Target, a DUF1641 domain-containing protein from Carnobacteriaceae (possibly a single domain of it): MENKLVKSFSETILNDDLKAISGELLEASLDSIVDSEVLQKVPIVGTLLAIGKTGMILKNRNLIRQTLQFMHELNNRSIDEEKKVEFSERIQAGDKRAQEEIERIMLILDSTIDLEKSIILARLVAAYINEIISYAEFHELTDILNRFYLSDKQMLLQIRTSIITDSIGQEIYRVERLTGMGLIDATLKMVSFSNEVGRQDKYVSISSIGMLFCDIGFSGDRV

Starting binder, a 125-residue nanobody: QVQLVESGGGSVQAGGSLRLSCAASGQISSFYLMGWFRQAPGKEREGVAALIVSDGNTYYADSVKGRFTVSLDNAKNTVYLQMNSLKPEDTALYYCAAEEVLSYSYRNYLYKWYWGQGTQVTVSA

Folding the sequences together gives this model.
């Protein structure tokens, strides 16, 4: 079962023959997905439908939808063909690291409800296959993605682009949350204390891992 | 070597408009972002508007949002800042800037900033 899922997933995400199908699948409803001859030919869809046959179709709807969005984005990324083949061959050979990488990807897709996270994950995976980021960096960035609040995206990018450089006028819980994720650095700003008590302003800047998360994860968003 | 040259600064009455231009002398395709910063006398330099080159997404300081628009003309290697409904507090030296990312490793993340010489904007009450 686990090996069959990993095999079906790899046949789905790195298959150039499926690129045209992925565009149509993004607009399909989940009910249309289960009745579609086109979707049933997608290896991971067929495998998940078979597993969910006993009335667990709702649990598999999210994974199918997230996987299809992930596949669409990954297939539209520029991936070095030689490195793509090497990655696929590691999976087929039963390489332990490659199987753990696929299992990690599938667990994240299964646990997220936001299609935007599947898009970000695809960009991280493409960067990893292209060797732009290391194994350790890929794991750290996917850990961050799994916990990331998409509602923090705008402030994170304002900090990444240096539009925001301090906490003045900002929602403090959001600054604290981004700091706790390791995506920004916050240091005490020695501003004059007015007659008002209790607020400490901070300098904020993007961290090294925050730069990487933004520059890879949010690259290519359409306006 | 890339050079950034600003133009379009000047004096205007409150409520007026100005358009700043920033021409890059080299290829801008290697930049992560291009944008505008400003510095008023006695204040720290602050970000005004930024544009991510690869996708055209834009970001603005709250103080200018809805009044200022940043845009990019790829054919001319030029970024613009359209400034509408100008206020006296917009008075500053405006800098064009660009960031190029040289290396994507969080242990050795390398980037380089390019800065123009600045163009003065003065808004009279």
């Amino acid at each position: 079962m686990e090996n069959k899922l990993v095999k079906s997933f790899s046949e789905t995400i790195l298959n150039d023959d499926l690129k045209a199908i992925s565009g149509e699948l993004l607009e399909a409803s989940l009910d249309s997905i289960v009745d579609s001859e086109v979707l049933q030919k997608v290896p991971i869809v067929g495998t998940l439908l078979a597993i969910g046959k006993t009335g667990m179709i709702l649990k598999n709807r999210n994974l199918i939808r997230q996987t299809l969005q992930f596949m669409h984005e990954l297939n539209n990324r520029s991936i070095d063909e030689e490195k793509k083949v090497e990655f696929s061959e590691r999976i087929q050979a039963g390489d332990k690291r490659a199987q753990e990488e696929i299992e990690r990807i599938m667990l994240i897709l299964d646990s997220t409800i936001d299609l935007e996270k599947s898009i970000i994950l695809a960009r991280l995976v493409a960067a990893y296959i292209n060797e732009i980021i290391s194994y350790a960096e890929f794991h750290e960035l996917t850990d961050i993605l799994n916990r990331f609040y998409l509602s923090d995206k705008q402030m994170l990018l304002q900090i990444r682009t240096s539009i925001i450089t301090d906490s003045i006028g900002q929602e403090i819980y959001r600054v604290e949350r981004l700091t706790g994720m390791g995506l920004i650095d916050a240091t005490l700003k020695m501003v004059s204390f007015s007659n008002e008590v209790g607020r400490q302003d901070k300098y904020v800047s993007i961290s090294s891992i925050g730069m990487l998360f933004c520059d890879i994860g949010f690259s290519g968003d359409r306006v | 070597q890339v050079q950034l040259v600003e133009s379009g600064g000047g004096s205007v009455q409150a409520g007026g408009s100005l358009r700043l231009s920033c021409a890059a002398s080299g290829q801008i395709s290697s930049f992560y972002l291009m944008g505008w910063f400003r510095q008023a006398p006695g204040k720290e330099r602050e970000g005004v508007a930024a544009l991510i080159v690869s996708d055209g997404n834009t970001y603005y300081a709250d103080s200018v949002k809805g009044r200022f628009t940043v845009s990019l003309d790829n054919a001319k290697n030029t970024v613009y800042l359209q400034m509408n409904s100008l206020k006296p507090e917009d008075t500053a030296l405006y800098y064009c800037a660009a960031e190029e990312v040289l290396s994507y490793s969080y242990r050795n993340y390398l980037y380089k900033w390019y800065w123009g010489q600045g163009t003065q904007v003065t808004v009279s009450a």

The site combined helical target residues, including Glu137, Gln154, Leu157, Gln158, Arg160, Thr161, Met211, Leu212 and Asp215, with loop residues such as Ile132, Ile163, Gly220 and Asp221. Numbering is sequential along each chain rather than by an antibody scheme. All structures and binding effects were computed, not measured. Each mutant was built on the best design so far, the incumbent, and compared with it. All edited positions belong to the binder.

The first mutant carried Tyr32→Arg in CDR1, where the tyrosine lay against target Arg160 and Asp215 and hydrogen-bonded to the latter. In the model, the edit appeared to compromise binding. No reliable pose emerged, but a positive charge beside Arg160 may have been unfavorable.

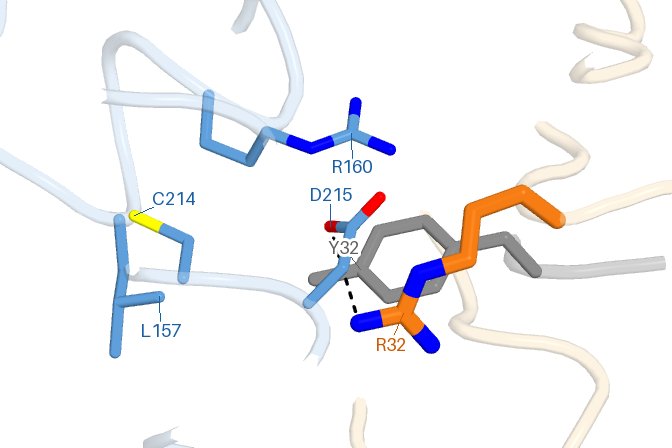
Tyr32→Arg near target Arg160 and Asp215, with the old side chain gray, the new one orange and target residues blue. Dashes in these pictures mark polar contacts in a single prediction; the discussion ignores those that don't recur across predictions.

Asp55→Asn in CDR2 was paired with Tyr104→Leu in CDR3. The aspartate had touched target Gly220, and the tyrosine Ile132, Leu212 and Asp215. The predicted outcome for binding was essentially no change. Asn55 hydrogen-bonded to the target's Asp221 backbone, and Leu104 kept the tyrosine's partners, suggesting that a ring was not essential there.

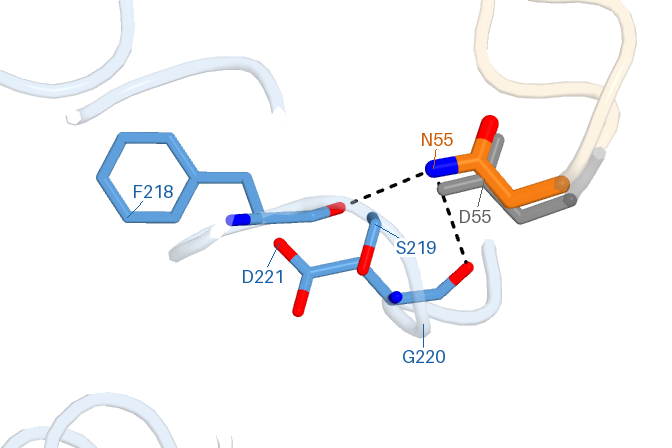
Asp55→Asn beside target Phe218 to Asp221.

Tyr32→Ile, at the contact with target Arg160 and Asp215, came with Ser105→Pro in CDR3, where the serine grazed target Glu137. Affinity was expected to stay put. Ile32 made only faint contact and Pro105 no steady one. Binder Tyr109 lost its hold on target Met211 and its hydrogen bond to Asp215, while binder Arg107 gained a salt bridge to Glu137 that perhaps compensated.

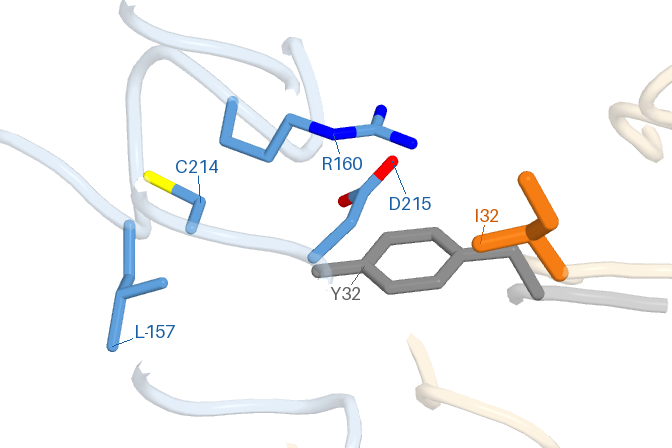
Tyr32→Ile near target Arg160 and Asp215.

Tyr104→Trp and Ser105→Thr replaced the ring on target Ile132, Leu212 and Asp215 and the serine near Glu137. With these introduced, modelled affinity held steady. Trp104 traded Leu212 for target Arg222, and Thr105 brushed Ile132. Position 104 seemed to accept hydrophobic side chains of different sizes.

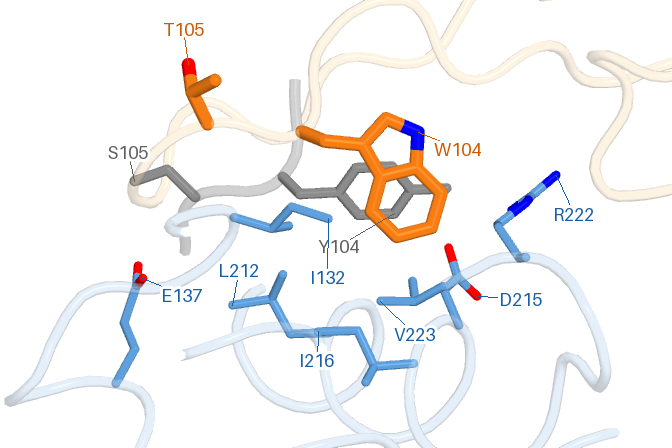
Tyr104→Trp and Ser105→Thr near target Ile132, Glu137, Leu212, Asp215 and Arg222.

Glu99→Pro altered the CDR3 residue that formed a salt bridge with target Arg160. The edit appeared to compromise predicted binding severely, and the complex could not be modelled with confidence. Proline both removes the charge and constrains the backbone, and either could have been responsible.

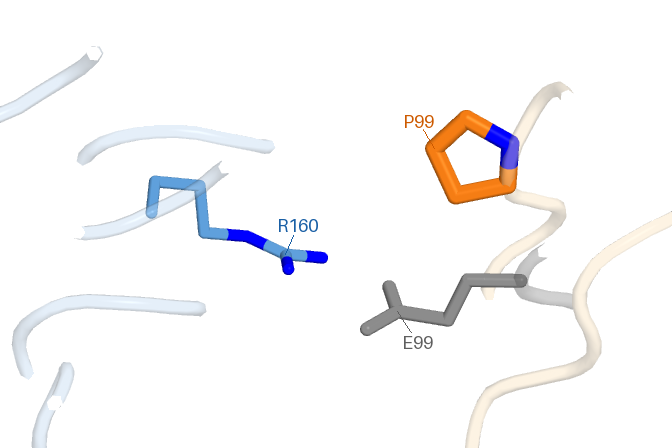
Glu99→Pro opposite target Arg160.

Two CDR1 edits followed, Tyr32→His at target Arg160 and Asp215, and Leu33→Ser, where the leucine rested on target Thr161. The computed outcome was a decline in binding, with no dependable pose. Both edits reduced nonpolar surface, a plausible cause, although their effects could not be separated.

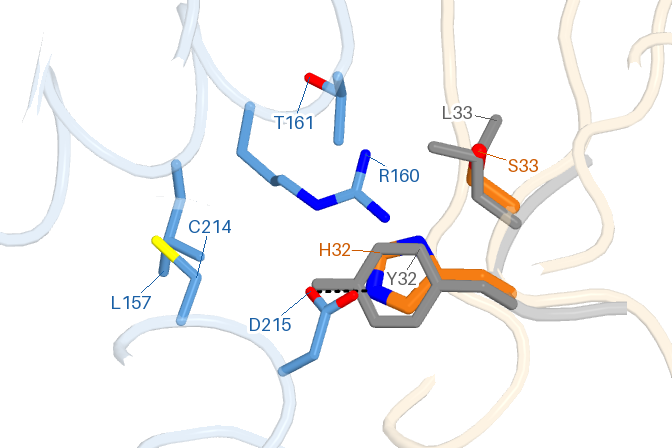
Tyr32→His and Leu33→Ser near target Arg160, Thr161 and Asp215.

Asp55→Asn, beside target Gly220, was next combined with Tyr59→Val, whose CDR2 tyrosine lay on target Leu157. Affinity was predicted to increase, and this mutant became the incumbent. Asn55 hydrogen-bonded to the target's Phe218 backbone and touched Ser219. Val59 contacted Leu157, Gln158 and Ile163, and binder Asp62 gained a hydrogen bond to Gln158. The compact valine may have allowed a closer approach, but neither edit was tested alone.

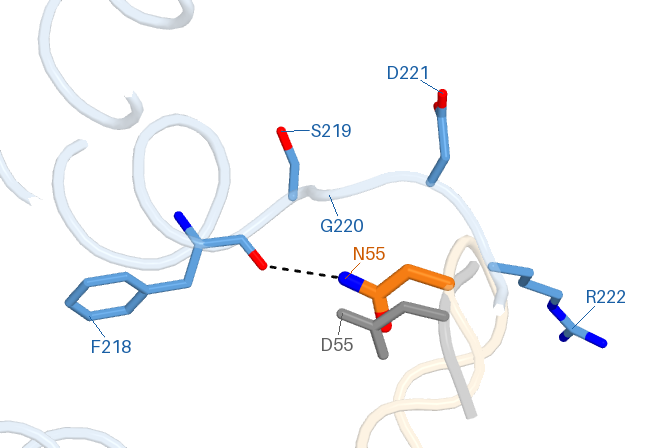
Asp55→Asn beside target Phe218, Ser219 and Gly220.

Tyr32→Arg returned alongside Tyr109→His in CDR3. Both tyrosines had contacted target Asp215 in the starting design, where Tyr109 also covered Met211 and Leu212. With the pair introduced, modelled affinity fell sharply and the pose became uncertain. Arg32 had already been unfavorable alone, and histidine may also have suited the nonpolar patch poorly.

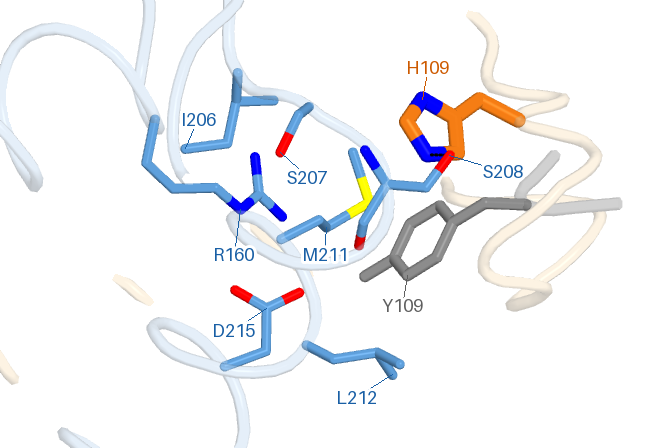
Tyr109→His near target Met211, Leu212 and Asp215.

Lys112→Ile changed a CDR3 residue with no steady target contact. The edit appeared to boost computed binding and was carried forward. Ile112 likewise made no steady contact, so the interface offered no explanation. An effect on loop shape or charge was possible.

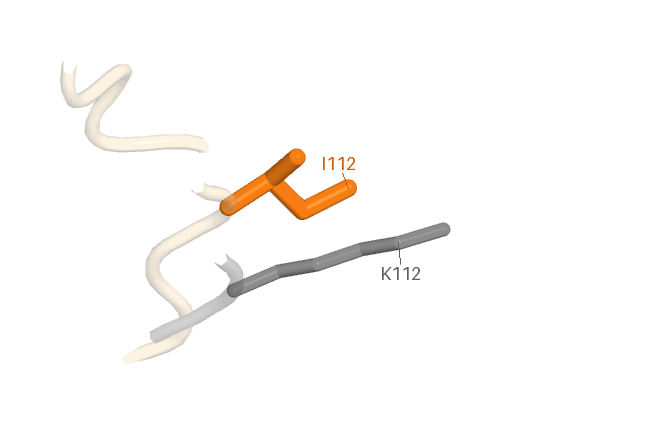
Lys112→Ile, with no target residue close enough to be drawn.

Tyr32→Phe removed the hydroxyl from a ring that, in the incumbent, touched target Arg160 and Asp215 without a hydrogen bond. The predicted outcome was no appreciable change. Phe32 kept both contacts, and binder Ser54 now touched target Arg222. The hydroxyl thus seemed dispensable.

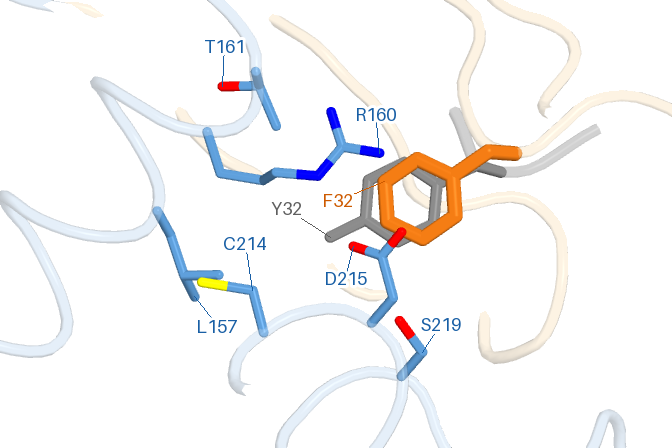
Tyr32→Phe near target Arg160 and Asp215.

Val59→Ser altered the residue seated against target Leu157, Gln158 and Ile163. Affinity was expected to decrease greatly, and no credible pose was obtained. Since tyrosine and valine had both been accommodated, this patch probably required nonpolar surface that serine could not supply.

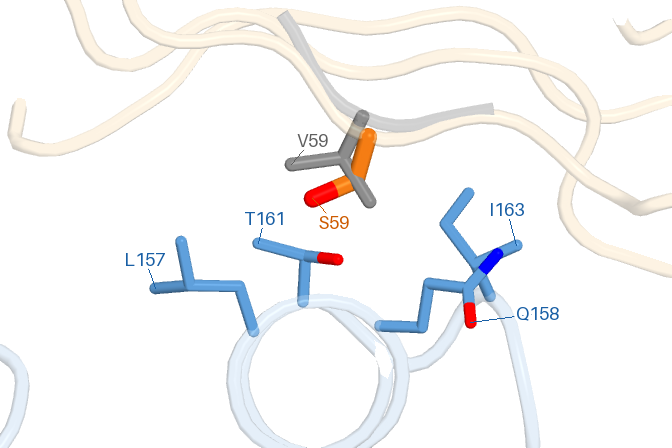
Val59→Ser near target Leu157, Gln158 and Ile163.

Tyr32→Glu placed an acid where the ring met target Arg160 and Asp215. With it introduced, modelled affinity fell steeply, leaving no reliable pose. Both charges had now fared badly here, perhaps because either would face a like-charged neighbor while giving up hydrophobic packing.

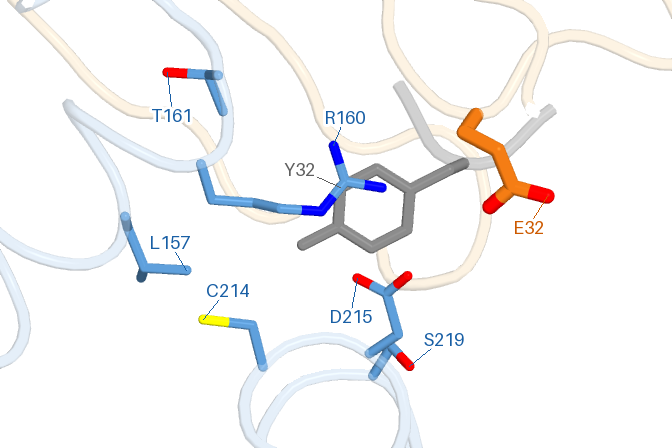
Tyr32→Glu near target Arg160 and Asp215.

Asn55→Lys replaced the amide that hydrogen-bonded to the backbone of target Phe218 and Ser219. In the model, the edit appeared to weaken binding greatly, and the binder could not be placed confidently. Lysine was probably too long for a position that had accepted the shorter aspartate and asparagine.

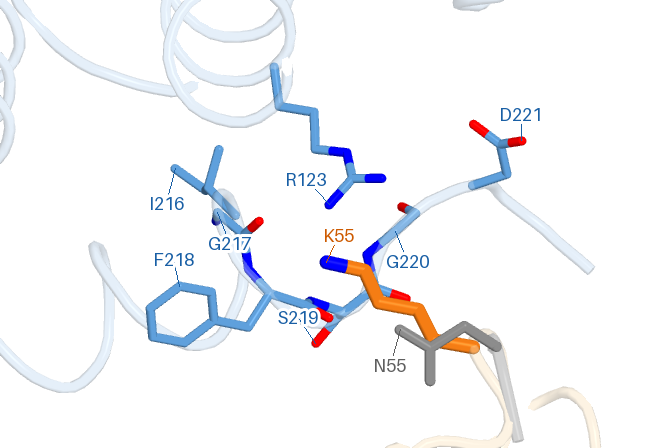
Asn55→Lys, laid onto the earlier design's pose, beside target Phe218 and Ser219.

Arg107→Ser and Leu110→Pro were made in CDR3, where neither old residue held a steady target contact. The computed outcome was an improvement in binding, and both edits were retained. Ser107 only grazed target Glu137, and Pro110 found no steady partner. These contacts did not explain the gain, though proline may have stiffened the loop.

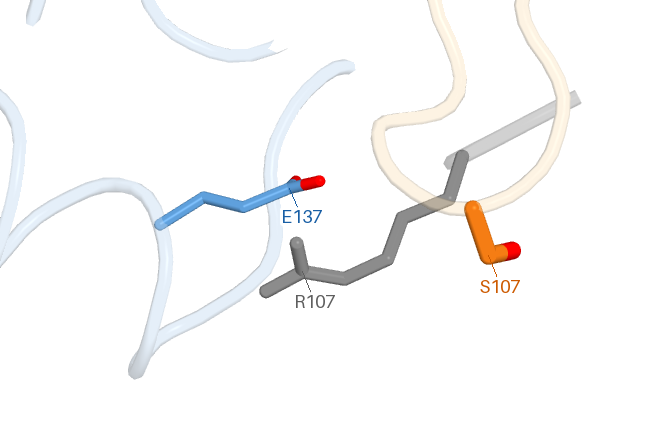
Arg107→Ser near target Glu137.

Leu33→Val, on target Thr161, was combined with Asn108→Arg at a CDR3 position lacking steady contact. Affinity was predicted to remain about the same. Val33 still touched Thr161, while Arg108 formed a salt bridge with target Glu137 and a hydrogen bond to the Ile132 backbone. Binder Tyr104 lost its packing against Asp215, which may have offset these additions.

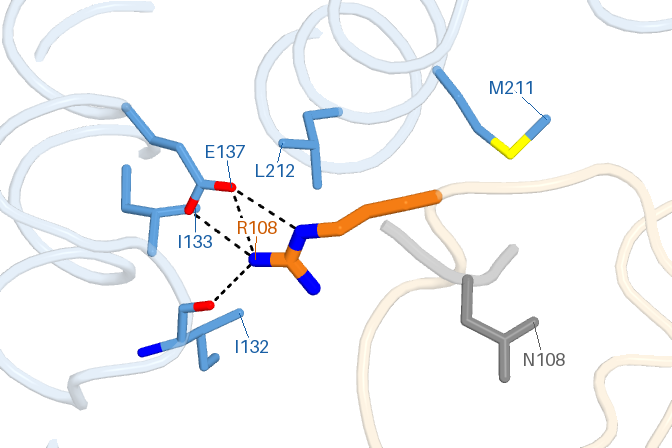
Asn108→Arg near target Ile132 and Glu137, with the old binder laid onto the new pose.

Thr58→Pro changed a CDR2 residue without steady contact, and Tyr106→Gly removed a CDR3 ring lying on target Glu137. With both introduced, modelled affinity rose, and the mutant became the incumbent. Neither new residue steadily touched the target. Binder Asp62 gained a hydrogen bond to target Gln154, and Val59 lost contact with Ile163. Altered backbone preferences may have reseated the binder, but neither edit could be credited alone.

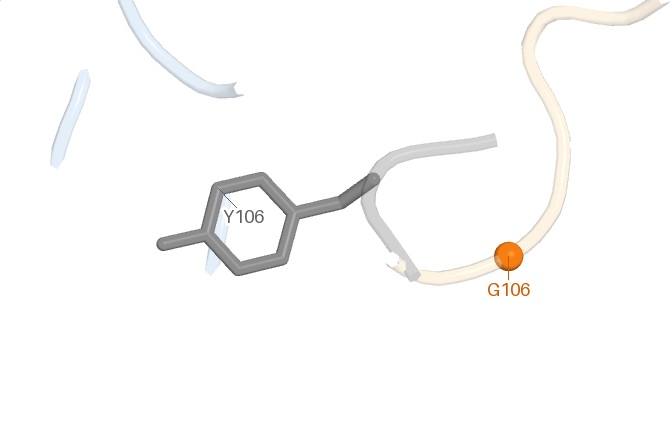
Tyr106→Gly, with the old binder laid onto the new pose and no target residue close enough to be drawn.

Glu99→Asp shortened the salt-bridge partner of target Arg160, and Val101→Leu enlarged a CDR3 residue that brushed Arg160 and Asp215. The pair appeared to compromise predicted binding severely. Asp99 kept the bridge and Leu101 made no steady contact, but the pose shifted. Binder Tyr32, Leu33 and Ala50 gained contacts around target Cys214, Arg160 and Thr161, whereas Asn55 lost its hydrogen bond to Ser219 and Tyr104 left Asp215. The shorter acid or the bulkier leucine may have displaced the binder.

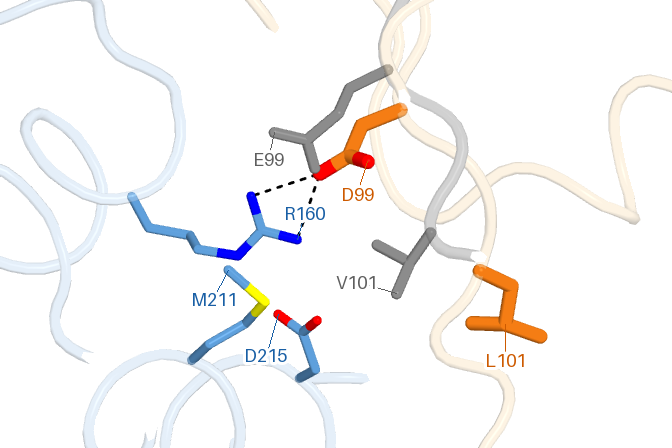
Glu99→Asp and Val101→Leu near target Arg160, Met211 and Asp215.

The best design carried Asp55→Asn, Thr58→Pro, Tyr59→Val, Tyr106→Gly, Arg107→Ser, Leu110→Pro and Lys112→Ile. It was predicted to bind far better than the starting nanobody, with a confidently modelled interface.

Its sequence was: QVQLVESGGGSVQAGGSLRLSCAASGQISSFYLMGWFRQAPGKEREGVAALIVSNGNPVYADSVKGRFTVSLDNAKNTVYLQMNSLKPEDTALYYCAAEEVLSYSGSNYPYIWYWGQGTQVTVSA

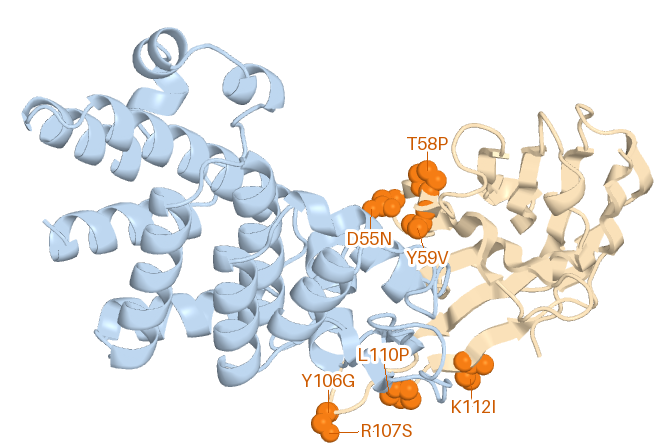
The whole final complex, with the target pale blue, the binder pale orange and side chains that differ from the start as orange spheres.

Overall, the predictions favored a binder that met target Arg160 with Glu99 and covered Arg160 and Asp215 with an uncharged, hydrophobic residue at 32, with tyrosine and phenylalanine performing alike. They favored a compact nonpolar residue such as Val59 on target Leu157 and Gln158, and a short hydrogen-bonding one such as Asn55 at the Phe218 and Ser219 backbone. Leucine or valine at 33 served against Thr161. Binder Tyr104, Tyr109 and Tyr111 covered the patch around target Met211 and Leu212, while framework Tyr60, Asp62 and Lys65 hydrogen-bonded to Gln154 or Gln158. Several retained edits made little or no contact, so loop conformation probably mattered too. The predictions disfavored either charge at 32, lysine at 55, serine at 59 and proline at 99, as well as the pairings of His32 with Ser33 and of Asp99 with Leu101.